The target is CdiI from Pseudomonadaceae.

Target sequence: MKKIVSFKDLKCLSNYELWKSGWENKNEIDIFSYISYEIRPEDLLILGKLVFPDFILDRGAVILEMNYEAEKFNGWMARFEDDIQSVERFVNHTHIYDIFSGCSEDVEDEIFEQLAHMLSLSWRLILKEKFPDRDFSVLLSCSDQDYGPTITFFQK

Starting minibinder sequence: HSEESRRIIRNHKLLEDMTKYVNGKLEKLVLENNPSKAESEEAAEEILADRGGFAEIIEAVGADDEEFEEMLEKARYDAQKFINAVSGDDD

The two are predicted to dock like this:
Amino acid sequence: MKKIVSFKDLKCLSNYELWKSGWENKNEIDIFSYISYEIRPEDLLILGKLVFPDFILDRGAVILEMNYEAEKFNGWMARFEDDIQSVERFVNHTHIYDIFSGCSEDVEDEIFEQLAHMLSLSWRLILKEKFPDRDFSVLLSCSDQDYGPTITFFQK
Amino acid sequence: HSEESRRIIRNHKLLEDMTKYVNGKLEKLVLENNPSKAESEEAAEEILADRGGFAEIIEAVGADDEEFEEMLEKARYDAQKFINAVSGDDD
């Protein structure tokens, strides 16, 4: 029997470990127990829109819907002289902290780094699924803790 | 969590808000006025020099003067990265 790991083993799940420690049968408690008791099914579907995001296809550019604003996109296309790769790299640029700017909890930087790696993988996969005839670079930058991780993608 | 951890988290929020403010104003300038790189750099310095523009951010985060000045230098770096990216000088 061999376990195949799809993405890195999760680390520094402090809230999960605290929750788990409250159970009498903690040896039988795992992350799927947490999902069963703490996660509403609709929250998981909503999260799916971050992990497998929707895209806008505009004048050959593939843009994250969550970053797309038509007037600004038109301005960037003009500024970059219709260079699709430059526009995609610039407009798809996403700071992971910005996605969670409304979070009031203390979240360790290691969680955001793990999220960035997870999203880099999932975005690469969904781009290939939705645009199989295109070749994308997905760039992850794990900057120092002051700036947080960023992701972008663009057509090669 | 330690006082150091809270300070780090506060500084991340401070920098995030300051960078959004500065780069938001630069974005508007670039899209509306199509400035040269030098004009954008001058505008960035004017925005960064105007402490009054950050007053609501400073109050909301609860930042002291030392924290603000440290994050201001990092926000200056972020503004230059934005300007380089929109000017094609992205190294």

All structures and binding changes described here are computed predictions, not laboratory measurements.

Trial 1 changes His12 to Arg, and the predicted affinity exceeds that of the starting design. In the binder's first helix, histidine only grazes target Tyr97 and Asp109. Arginine lies against target Tyr97 and Phe112, hydrogen bonds to the Val107 backbone and forms a salt bridge with Asp109. Its length and charge seem to suit this aromatic, acidic patch. The variant becomes the parent sequence, the best design so far and the base for further substitutions.

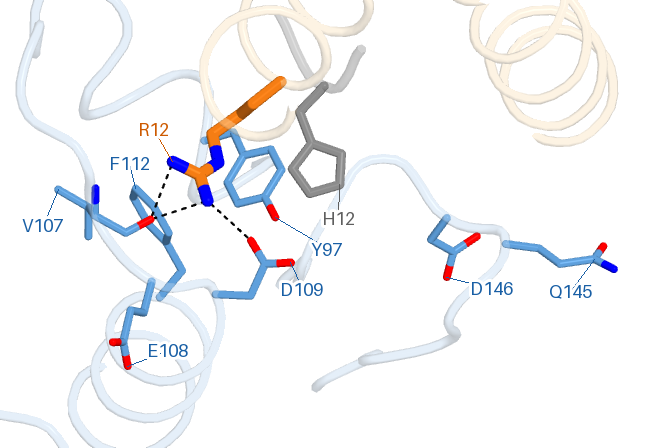
His12 to Arg near target Tyr97, Val107, Asp109 and Phe112, with the old side chain gray, the new one orange and target residues blue. The close-ups each come from a single predicted structure, whose polar contacts are dashed; the text counts only contacts that most of the models share.

Trial 2 alters the binder by Lys20 to Arg, with no net effect on predicted binding. Either side chain forms a salt bridge from helix 1 to target Asp98, which may matter more than the packing lost with lysine. Lys20 stays.

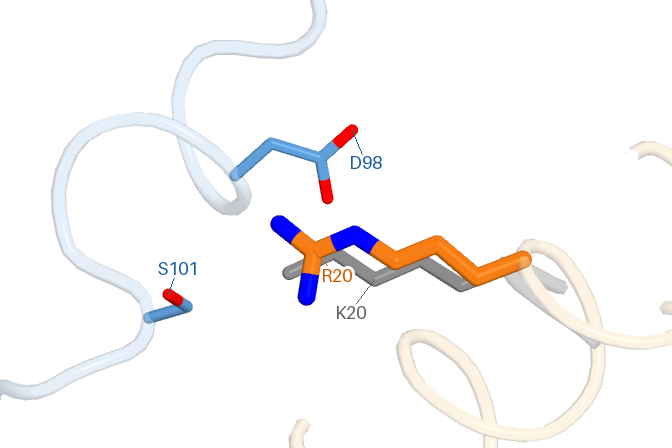
Lys20 to Arg beside target Asp98 and Ser101.

In trial 3, Arg12 to Leu, Lys13 to Gln and Ser87 to Tyr are expected to make the binder inferior to the parent sequence. Leu12 has no lasting contact with the target, and position 13 still only brushes target Ser101. Tyr87, in helix 4, settles against target Arg79, but binder Val30, Asn34 and Pro35 lose their hold on that residue. Losses at either site could be responsible, and the set is dropped.

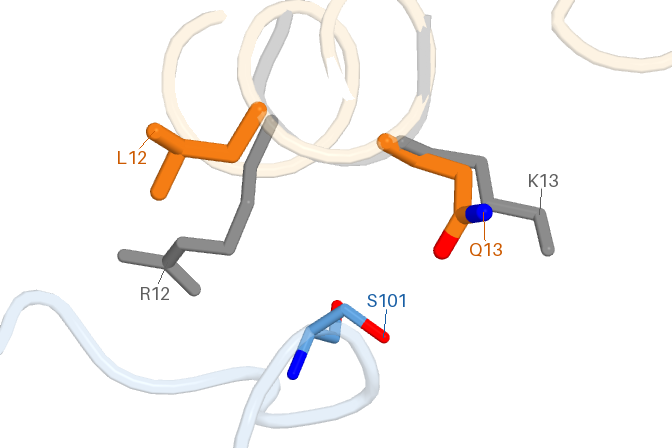
Arg12 to Leu and Lys13 to Gln with target Ser101, the old binder overlaid on the new pose.

In trial 4, the modelled affinity with Arg12 to Ile trails that of the parent sequence. Isoleucine still touches target Tyr97 but gives up Phe112, Val107 and Asp109. A short, branched hydrocarbon apparently cannot span the patch, so arginine remains.

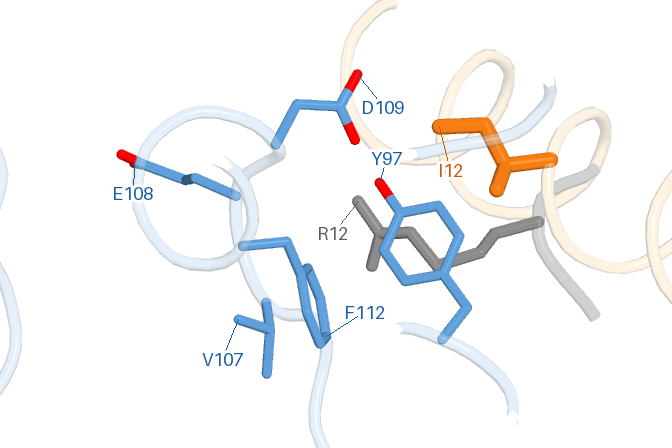
Arg12 to Ile near target Tyr97, Val107, Asp109 and Phe112.

Trial 5 combines Arg12 to Glu, Lys74 to Leu and Ala85 to Val. The predicted result is impaired binding. Glu12 puts a negative charge near target Asp109, where arginine had a salt bridge. In helix 4, Leu74 loses lysine's hydrogen bond to the target Asp144 backbone, while Val85 rests on target Phe90 as alanine did. Repulsion is a plausible cause, though it is not tested alone. None of the substitutions is kept.

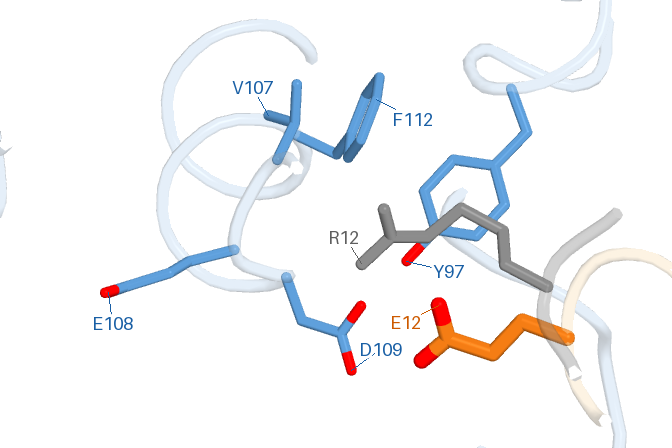
Arg12 to Glu with target Tyr97, Glu108, Asp109 and Phe112.

For predicted binding, Ser5 to Lys in trial 6 leaves the binder on par with the parent sequence. Serine, early in helix 1, hardly reaches target Asp106, whereas lysine lies against it and forms a salt bridge. The contacts do not explain why this brings no gain. Ser5 is retained.

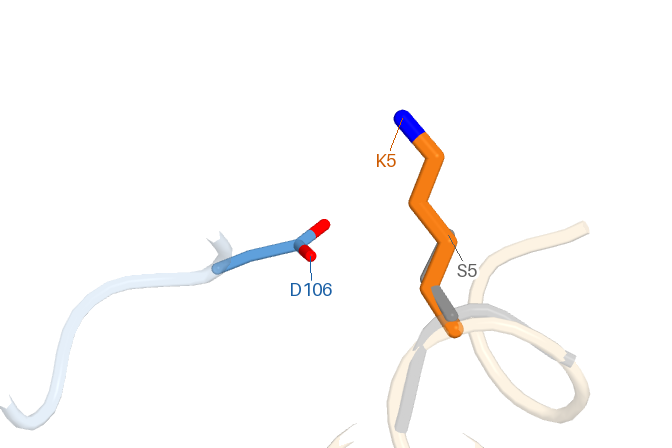
Ser5 to Lys beside target Asp106.

Trial 7 introduces Leu15 to Phe, Thr19 to Tyr and Glu27 to Tyr, and the computed affinity falls far below that of the parent sequence. Beforehand, Leu15 and Thr19 sit against target Tyr147, and Glu27 touches target Trp76 and pairs with Lys72. The variant cannot be placed reliably on the target, so its contacts are unknown. Bulky rings along helix 1 or the missing salt bridge might be to blame. It is discarded.

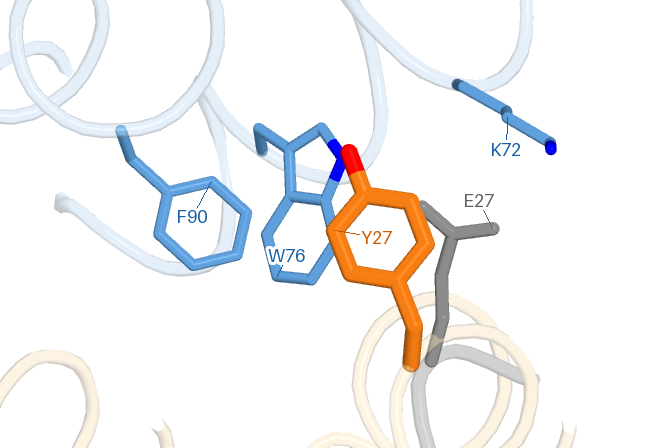
Glu27 to Tyr near target Lys72, Trp76 and Phe90, the variant overlaid on the earlier design's pose.

Trial 8 changes Asp78 to Gln, and enhanced binding is predicted. Aspartate in helix 4 only skims target His95 and Tyr147, while glutamine packs against Tyr147. A longer, neutral side chain probably sits more easily beside this acidic target loop. Gln78 joins the parent sequence.

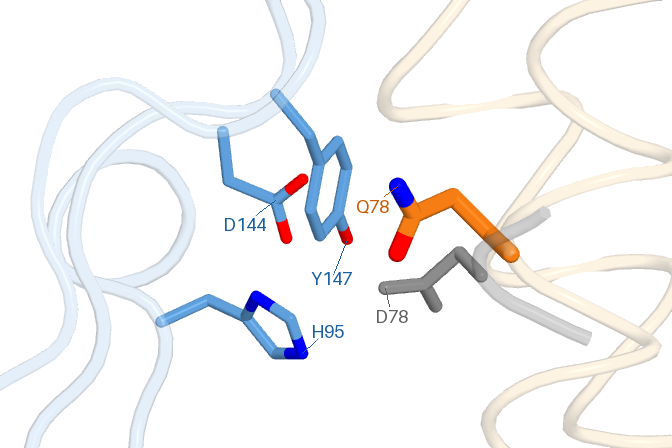
Asp78 to Gln near target His95, Asp144 and Tyr147.

In trial 9, Leu15 to Lys is expected to give a weaker binder than the parent sequence. Leucine in helix 1 contacts target Asp146 and Tyr147, but lysine keeps only Tyr147. Despite the nearby acid, this position seems to prefer nonpolar packing, and Leu15 stays.

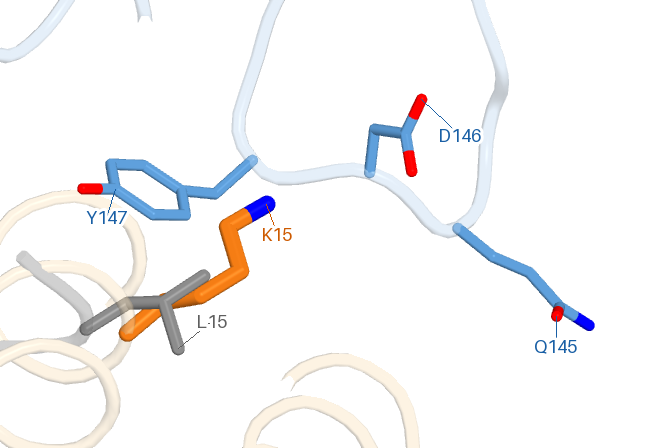
Leu15 to Lys beside target Gln145, Asp146 and Tyr147.

Trial 10 makes the substitution Lys81 to Arg, and no net change in binding is predicted. Both residues form a salt bridge from helix 4 to target Asp144, suggesting that either positive group serves. The parent sequence keeps lysine.

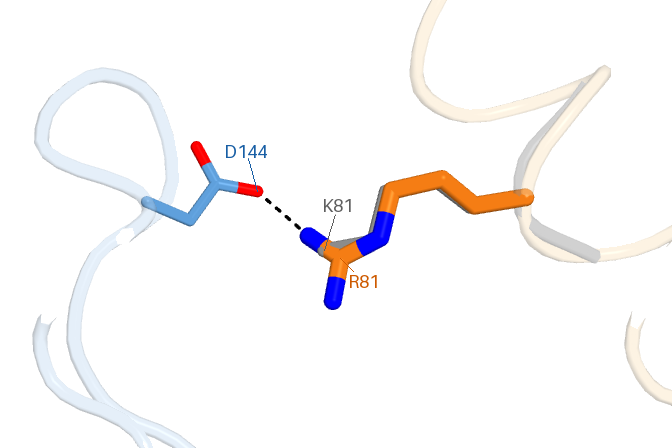
Lys81 to Arg beside target Asp144.

Trial 11 tests Arg12 to Leu alone, and its predicted affinity trails that of the parent sequence. Like isoleucine, leucine holds on to target Tyr97 but loses Val107, Asp109 and Phe112. It is not kept, and its cost here suggests that it also contributes to the result of trial 3.

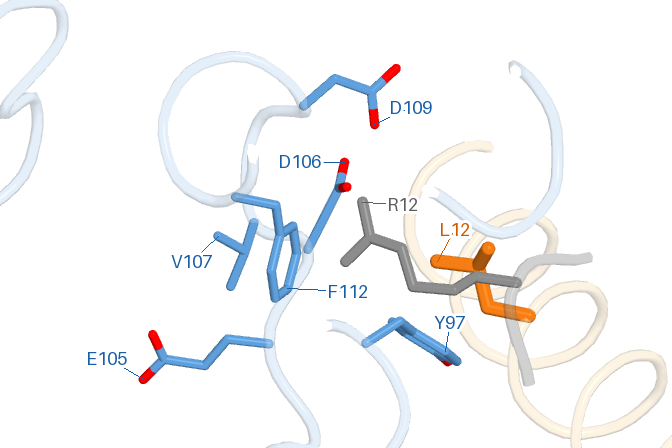
Arg12 to Leu near target Tyr97, Val107, Asp109 and Phe112.

In trial 12, Val22 to Ile, Gln78 to Lys and Val86 to Ile make the binder inferior to the parent sequence in modelled binding. Position 22, in helix 1, has no stable target contact either way. In helix 4, Lys78 stays on target Tyr147 and adds a hydrogen bond to the Asp146 backbone. Ile86 stays on target Trp76 and Phe90, and its backbone gains a hydrogen bond to Arg79. These contacts do not account for the decline, and the set is dropped.

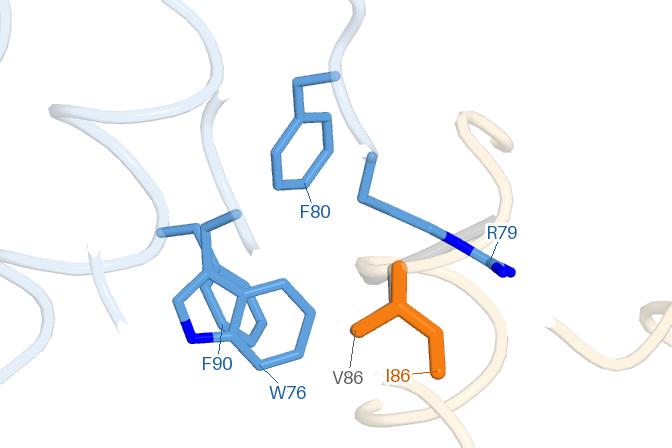
Val86 to Ile among target Trp76, Arg79, Phe80 and Phe90.

In trial 13, the predicted affinity conferred by Glu16 to Arg far exceeds that of the parent sequence. Glutamate in helix 1 touches target Tyr97 and, in the starting design, lies close to the like charge of Asp98. Arginine forms a salt bridge with target Asp98 and packs against Tyr97 and Tyr147. Matching the charge while covering the rings probably explains the large gain. Arg16 is carried forward.

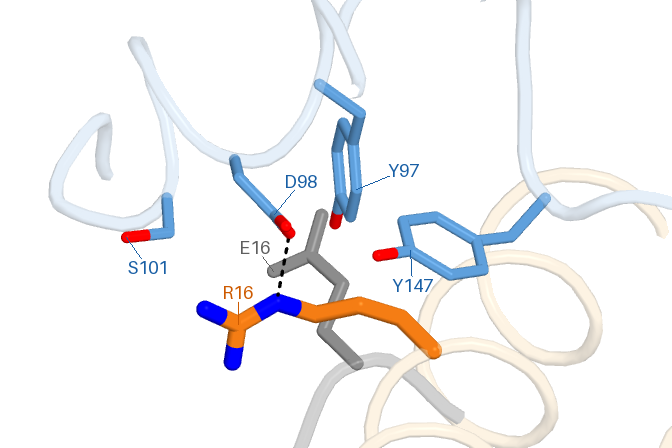
Glu16 to Arg with target Tyr97, Asp98, Ser101 and Tyr147.

Trial 14 alters the binder by His1 to Val, Arg12 to Trp and Pro35 to Ser, and predicted binding improves. At the N-terminus, Val1 gives up hydrogen bonds to target Asp106 and Glu108 but extends its packing to Val107. Trp12 loses arginine's salt bridge and hydrogen bond, yet covers target Tyr97, Asp109, Phe112, Tyr147 and Gly148. Ser35, in a loop, preserves the backbone hydrogen bond to target Arg79. Binder Ser5 also gains hydrogen bonds to target Asp109. No substitution can be credited alone, and all enter the parent sequence.

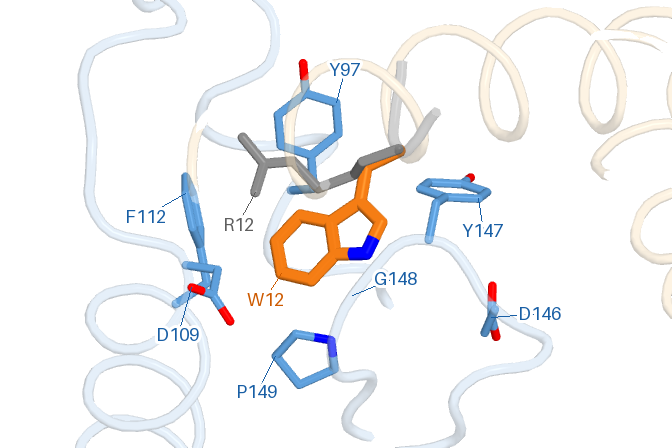
Arg12 to Trp among target Tyr97, Asp109, Phe112, Tyr147 and Gly148.

In trial 15, Val1 to His, Ile8 to Arg and Trp12 to Arg are expected to leave binding level with the parent sequence. His1 and Arg12 recover their earlier polar contacts, while binder Ser5 loses its bonds to target Asp109. In helix 1, Arg8 trades packing against target Asp109 for a salt bridge with Glu108. Gains and losses may cancel, so the tie does not establish whether tryptophan or arginine is preferable at position 12. The parent sequence stands.

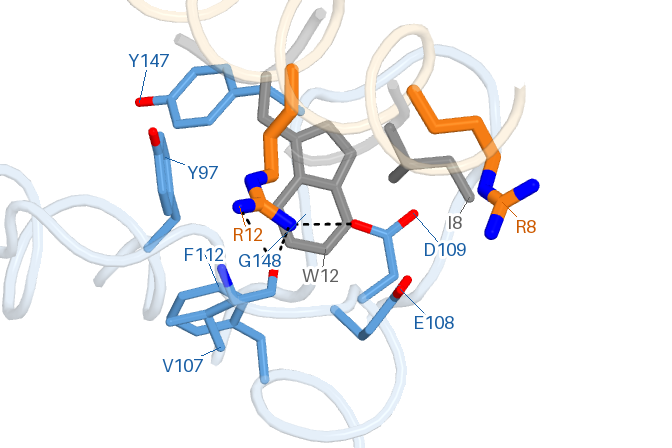
Trp12 to Arg and Ile8 to Arg near target Tyr97, Glu108, Asp109, Phe112 and Tyr147.

The best design overall comes from trial 14 and is predicted to bind far better than the start, with a confidently modelled interface. Its net substitutions are His1 to Val, His12 to Trp, Glu16 to Arg, Pro35 to Ser and Asp78 to Gln.

Final sequence: VSEESRRIIRNWKLLRDMTKYVNGKLEKLVLENNSSKAESEEAAEEILADRGGFAEIIEAVGADDEEFEEMLEKARYQAQKFINAVSGDDD

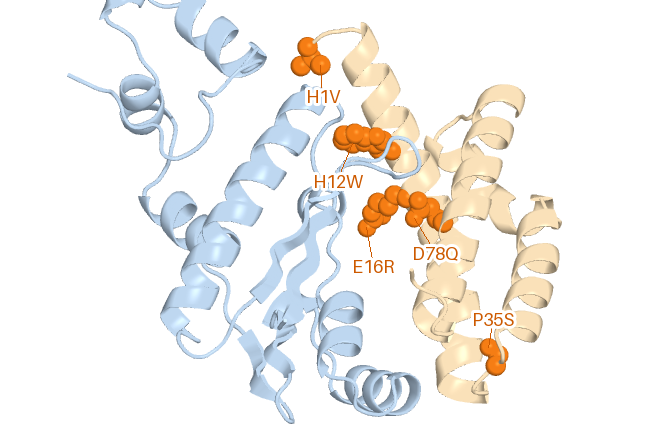
The final complex, with CdiI pale blue, the binder pale orange and side chains that differ from the start as orange spheres.

Against CdiI, the predictions favor a first helix with large side chains that meet both aromatic and acidic target residues. Binder position 16 does well with arginine, which pairs with target Asp98 and covers Tyr97 and Tyr147. Position 12 suits arginine or tryptophan, both of which reach target Tyr97, Asp109 and Phe112. Beside the target's Tyr147 loop, the preference is for nonpolar leucine at 15 and neutral glutamine over aspartate at 78. The best model also keeps binder Val30, Leu31, Phe82, Ala85 and Val86 over the target's Trp76 and Phe90 patch, with binder Glu27 paired to target Lys72 and binder residues 34 and 35 hydrogen bonded to target Arg79.

The predictions disfavor leucine or isoleucine at binder position 12, lysine at 15 and glutamate at 16. Glutamate at 12 and aromatic rings at 15, 19 and 27 also look risky, though they appear only in combined substitutions. An extra salt bridge from position 5, or arginine in place of lysine at 20 or 81, brings no predicted benefit.